# Fitting an antibody to a nucleotidyl transferase domain

An arginine stands out at this site, on a helix it shares with an isoleucine, a valine and a pair of glutamates. It belongs to our target, a polymerase nucleotidyl transferase domain-containing protein from Acidobacteriota.

Here is the target: MRPEIESKRERIAEICRKYHVRRLAVFGSAVRSDFDPKHSDIDLLLELGSTLETRAEDYFGFTREVEELFGRDVDIVESGAVKNRIVREEIDRTKVLLYAA

And here is our starting antibody Fv: VH: QVQLQQSGPGLVKPSGTLSLTCAVSGASISYWTQWSWVRQSPGRGLEWIGGIIGKDFRYYSPSLKSRVTMSVDQPKNQFSLHLTSVTAADTAVYYCARDDDGDAYWGQGTLVTVSS VL: DIQLTQSPSSLSVSVGDRVTITCRASQAVDTHLAWYQQKPGKAPKLLLYAADNLQSGVPSRFSGSGSGTDFTLTISSLQPEDFATYYCQHAGAESFFGGGTKVEIK

Numbering is sequential along each chain. Every structure and every effect on binding comes from a prediction model, not from measurement. We compare each mutant with the template, the best design so far. At first that is the starting antibody, which the model cannot place with confidence.

## Heavy-chain Phe57 to Tyr; light-chain Ala91 to Ile and Ala93 to Ser

These swaps leave predicted binding about level. The mutant does find a pose: heavy-chain Tyr57 hydrogen-bonds to target Thr94 and the Gly28 backbone, while light-chain Ile91 rests on target Ile86, which light-chain Ser93 only grazes. The contacts don't explain the tie, and we keep the template.

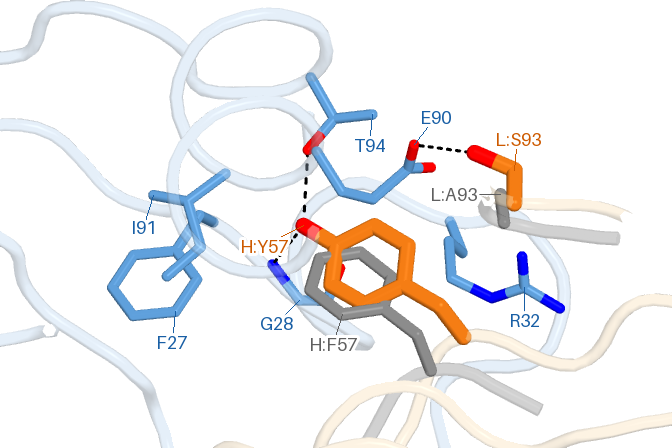
Heavy-chain Phe57 to Tyr and light-chain Ala93 to Ser, old side chains gray and new ones orange, with target Gly28, Glu90 and Thr94 in blue. The close-ups each come from a single predicted structure, whose polar contacts are dashed; some don't hold up in repeat predictions, and the text doesn't count them.

## Heavy-chain Gln34 to Leu

Leucine in this CDR-H1 position brings a predicted gain and gives us a new template. It only brushes target Asn84 and Val87, but a nonpolar side chain plausibly suits this partly greasy surface better than an amide.

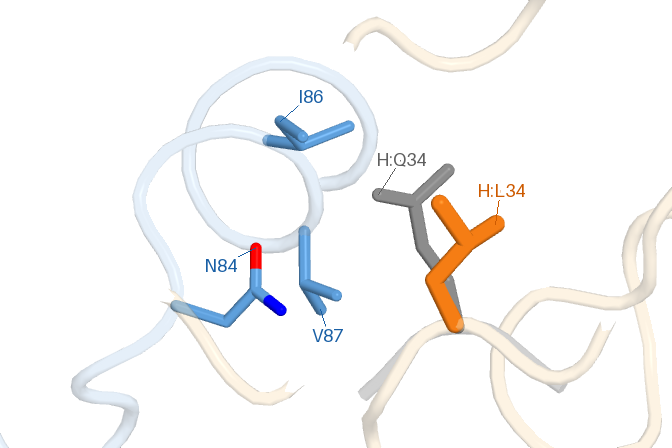
Heavy-chain Gln34 to Leu, with target Asn84, Ile86 and Val87.

## Heavy-chain Thr33 to Tyr

Next door, tyrosine is a predicted gain, and we keep it. Threonine skims target Asn84 and Val87, and tyrosine only Val87, so the benefit may be indirect. Heavy-chain Leu34 now settles against target Ile86, and heavy-chain Asp56 forms a salt bridge with target Arg32.

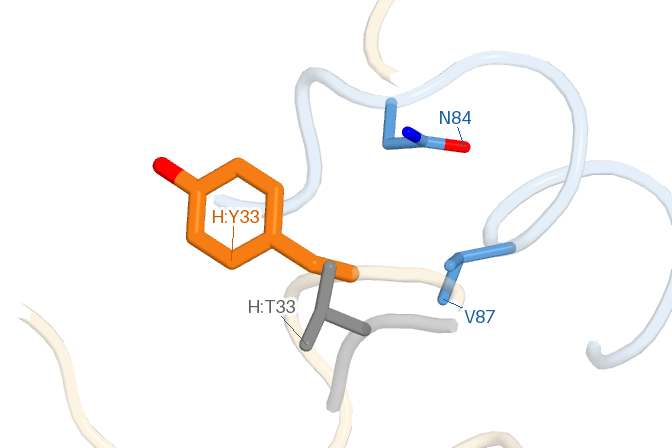
Heavy-chain Thr33 to Tyr, with target Asn84 and Val87.

## Heavy-chain Asp100 to Gly

Removing this CDR-H3 side chain hardly moves the prediction, so the template stays. A faint contact with target Asn84 becomes a backbone hydrogen bond, but heavy-chain Leu34 leaves target Ile86. Perhaps such changes cancel.

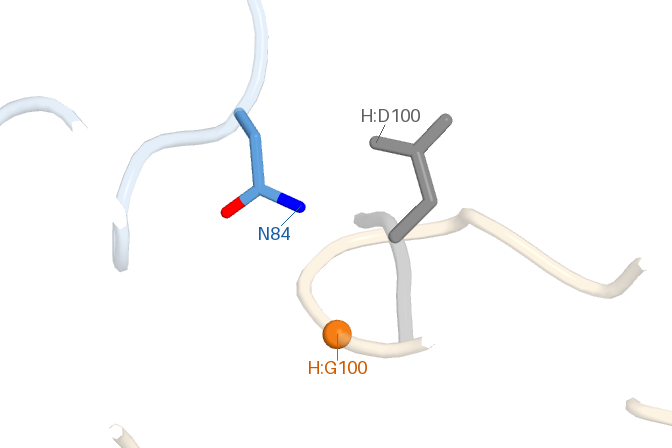
Heavy-chain Asp100 to Gly, with target Asn84.

## Heavy-chain Tyr31 to Leu and Asp100 to Gly; light-chain Ala91 to Asn

Together these yield a predicted gain, and all three carry forward. Light-chain Asn91, in CDR-L3, keeps alanine's backbone hydrogen bond to target Arg85, adds another through its amide, and leans on target Ile86. Heavy-chain Leu31 gives up tyrosine's contacts with target Phe27 and Asp43, and heavy-chain Gly100 makes only glancing contact. The asparagine is a tempting explanation, but no mutant isolates it.

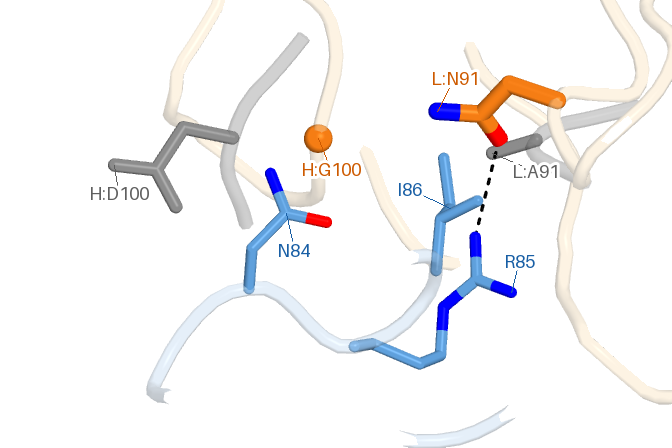
Light-chain Ala91 to Asn and heavy-chain Asp100 to Gly, with target Asn84, Arg85 and Ile86.

## Heavy-chain Trp32 to Gly, Tyr59 to His and Gly100 to Asp; light-chain Asn91 to Glu

We get a predicted loss and discard the set. On the heavy chain, Gly32 cannot replace tryptophan's coverage of target Phe27, Asp43 and Val77, although His59 retains the bond to target Glu90 and Asp100 still grazes target Asn84. Light-chain Glu91 holds target Arg85 by its backbone bond alone. Lost packing and lost hydrogen bonding may both contribute.

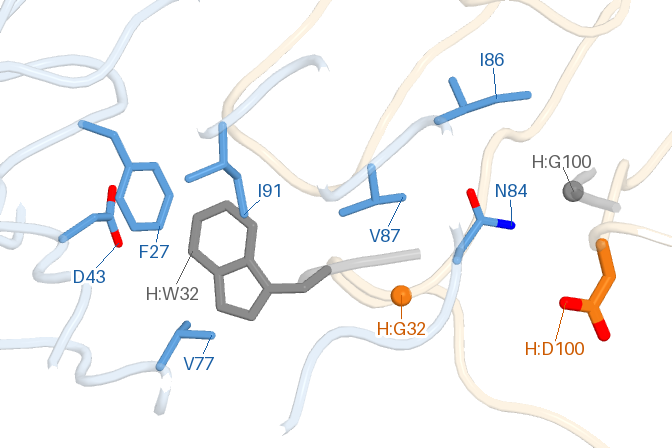
Heavy-chain Trp32 to Gly and Gly100 to Asp, with target Phe27, Val77 and Asn84.

## Heavy-chain Leu31 to Val, Ile53 to Leu, Gly100 to Asp and Ala104 to Glu

The predicted loss is large, and no reliable pose remains. In the template, which we keep, heavy-chain Ile53 fits against target Val87 and Glu90, while the other three positions make little or no contact. Altered branching or extra acid might be responsible; we can't separate them.

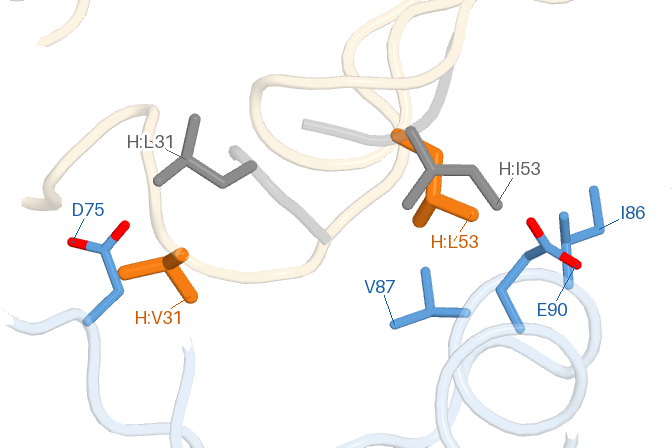
Heavy-chain Ile53 to Leu and Leu31 to Val, with target Asp75, Val87 and Glu90.

## Heavy-chain Asp56 to Lys and Phe57 to Tyr; light-chain Asn91 to Leu and Ala93 to Arg

This mutant suffers a large predicted loss and is dropped. It alters two contact regions at once: the heavy-chain pair lies along the target's Phe27 to Arg32 stretch, and the light-chain pair meets target Arg85, Ile86 and Glu90. With no trustworthy new pose, we can't assign blame.

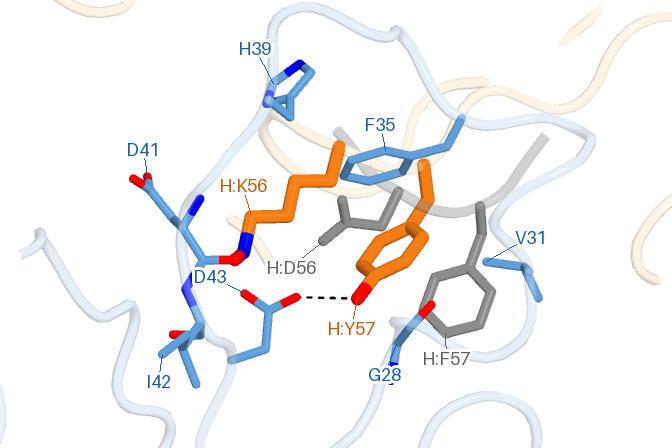
Heavy-chain Asp56 to Lys and Phe57 to Tyr, with target Gly28, Asp41 and Asp43.

## Heavy-chain Leu34 to Glu

This single swap causes a large predicted loss, and the antibody's placement becomes uncertain. Leucine lies against target Ile86, where a carboxylate would probably shed water without finding a partner. Leucine stays.

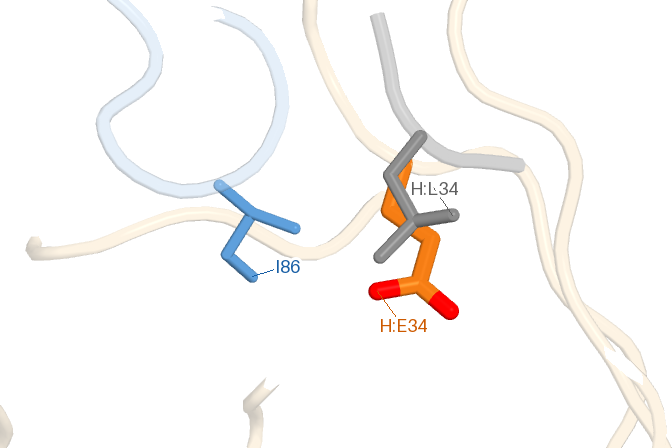
Heavy-chain Leu34 to Glu, laid onto the template's pose, with target Ile86.

## Heavy-chain Asp56 to His; light-chain His32 to Tyr and Gly92 to Ile

A large predicted loss leaves the template in place. Heavy-chain His56 hydrogen-bonds to target Asp43 but surrenders aspartate's contacts with target Gly28, Ser29 and Arg32. The light-chain replacements touch target Arg85 and Ile86 much as before. Elsewhere, heavy-chain Asp99 and Asp103 lose their bonds to target Asn84, which may be part of the cost.

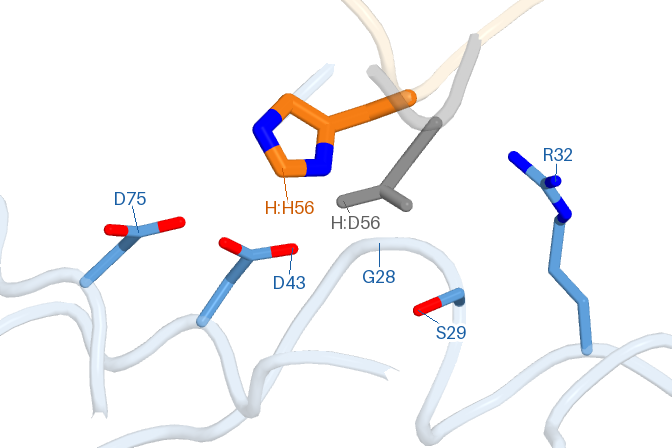
Heavy-chain Asp56 to His, with target Gly28, Ser29, Arg32 and Asp43.

## Heavy-chain Asp56 to Ser

Serine at this CDR-H2 position delivers a predicted gain and joins the template. Aspartate sits close to target Asp43, acid against acid. Serine hydrogen-bonds to it instead and preserves the backbone bond with target Arg32. Relief of repulsion seems likely to help. Lysine and histidine also remove the acid, but they are bulkier and come with other swaps.

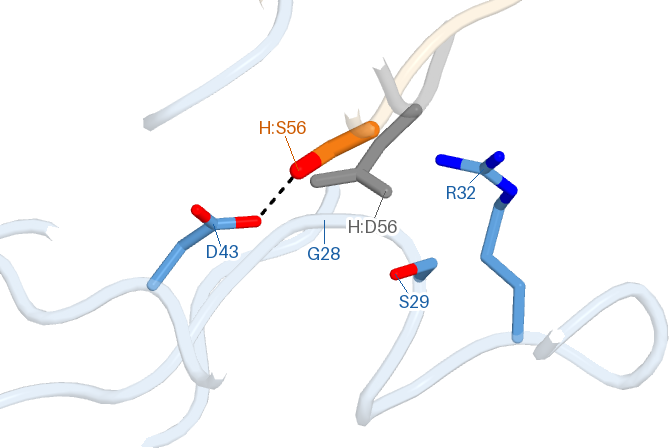
Heavy-chain Asp56 to Ser, with target Ser29, Arg32 and Asp43.

## Heavy-chain Trp32 to Tyr

We see neither a predicted gain nor a loss, so tryptophan remains. Both rings cover target Val77. Tyrosine trades target Phe27 and Val87 for Ala81, Val82 and a hydrogen bond to the Glu78 backbone, apparently an even exchange.

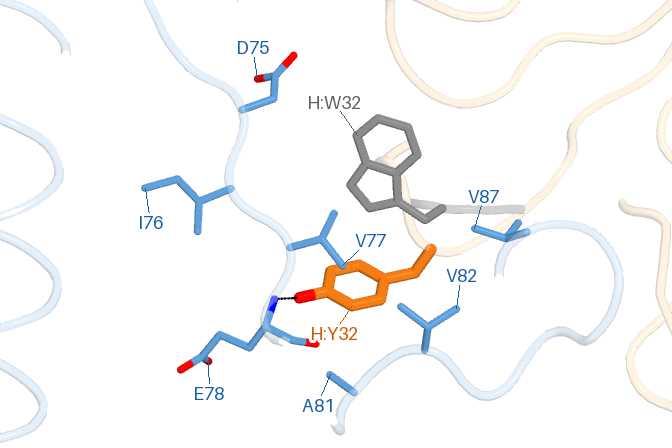
Heavy-chain Trp32 to Tyr, with target Val77, Glu78, Ala81 and Val82.

## Light-chain Ala93 to Arg

Arginine here means a predicted loss, and we retain alanine. You might expect a salt bridge with target Glu90, but arginine merely rests against it, as alanine does. It also approaches the target's own Arg93, so repulsion is a reasonable suspect.

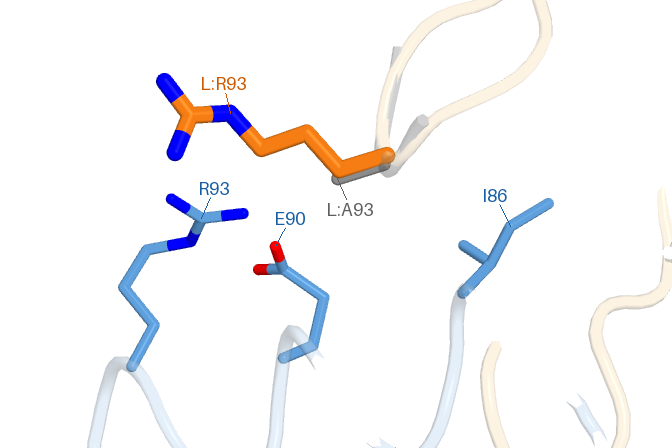
Light-chain Ala93 to Arg, with target Ile86, Glu90 and Arg93.

## Heavy-chain Trp32 to Glu, Phe57 to Thr and Arg58 to Thr; light-chain Gly92 to Asp

The combination is a predicted gain and becomes the template. Heavy-chain Thr57 exchanges much of phenylalanine's packing for hydrogen bonds to target Asp43 and the Ser29 backbone. Heavy-chain Thr58 makes a backbone bond with target Arg32, where arginine has no lasting contact. Heavy-chain Glu32 only skims the surface, but heavy-chain Leu31 now covers target Phe27, Asp43 and Asp75.

Light-chain Asp92 replaces a glancing touch on target Ile86 with a salt bridge to target Arg85, despite nearby target Glu89. The credit belongs to the group.

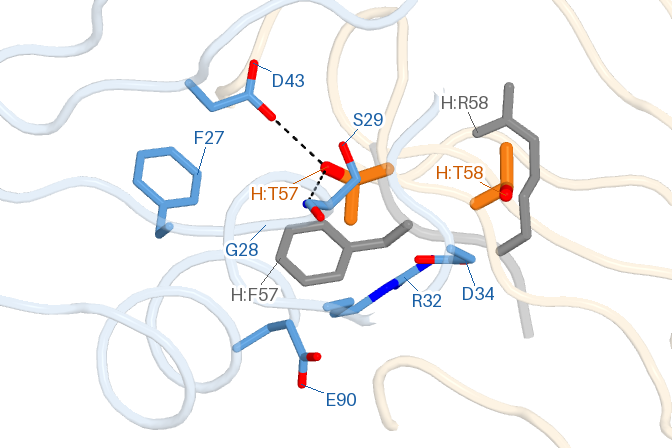
Heavy-chain Phe57 to Thr and Arg58 to Thr, with target Gly28, Ser29, Arg32 and Asp43.

## Heavy-chain Leu31 to Gly and Ser56 to Arg; light-chain Asn91 to Glu

These produce a large predicted loss, and none is kept. Heavy-chain Gly31 forfeits leucine's broad packing. Heavy-chain Arg56 bonds to the backbone of target His39 instead of Asp41. Light-chain Glu91 again loses the side-chain bond to target Arg85 and the contact with target Ile86, so opposite charges need not pair.

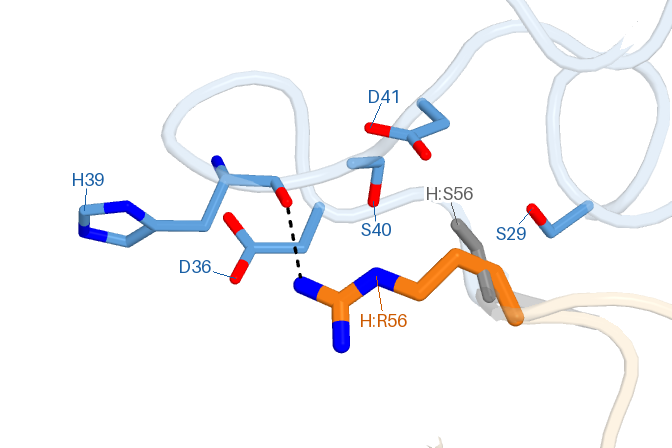
Heavy-chain Ser56 to Arg, with target His39, Ser40 and Asp41.

## The swaps together

Our best design carries heavy-chain Leu31, Glu32, Tyr33, Leu34, Ser56, Thr57, Thr58 and Gly100, with light-chain Asn91 and Asp92. Its predicted gain over the start is large, and its interface is modelled with confidence.

Here is its sequence: VH: QVQLQQSGPGLVKPSGTLSLTCAVSGASISLEYLWSWVRQSPGRGLEWIGGIIGKSTTYYSPSLKSRVTMSVDQPKNQFSLHLTSVTAADTAVYYCARDGDGDAYWGQGTLVTVSS VL: DIQLTQSPSSLSVSVGDRVTITCRASQAVDTHLAWYQQKPGKAPKLLLYAADNLQSGVPSRFSGSGSGTDFTLTISSLQPEDFATYYCQHNDAESFFGGGTKVEIK

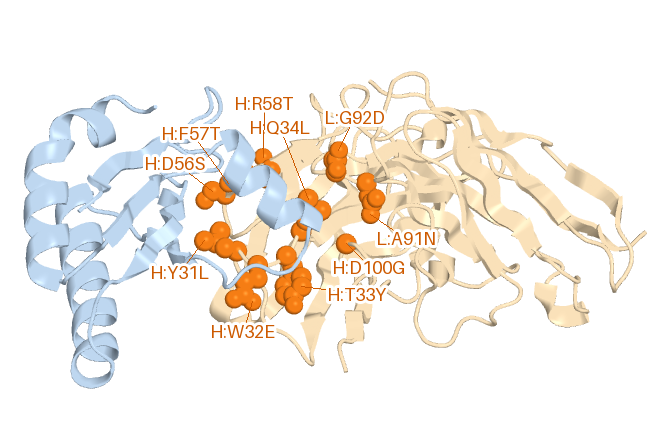
The whole final complex, target pale blue and binder pale orange, with side chains that differ from the start as orange spheres.

So what does this target want? Around its Arg85, the predictions favor polar and acidic partners: light-chain His32, Asn91 and Asp92, and heavy-chain Asp101. Heavy-chain Asp99 and Asp103 hydrogen-bond to target Asn84, while heavy-chain Ile53 and Tyr59 meet target Glu90.

Near target Asp41 and Asp43, they favor small hydroxyl side chains at heavy-chain 56 and 57, with heavy-chain Lys55 supplying a salt bridge. Nonpolar bulk appears useful over target Phe27 and Val77, here from heavy-chain Leu31. Leucine is also preferred at heavy-chain 34, although its contact with target Ile86 does not persist in the final model.

The predictions argue directly against glutamate at heavy-chain 34 and arginine at light-chain 93. More tentatively, since these appear only alongside other swaps, they disfavor bulky residues at heavy-chain 56, glycine at heavy-chain 31 or 32, and glutamate at light-chain 91.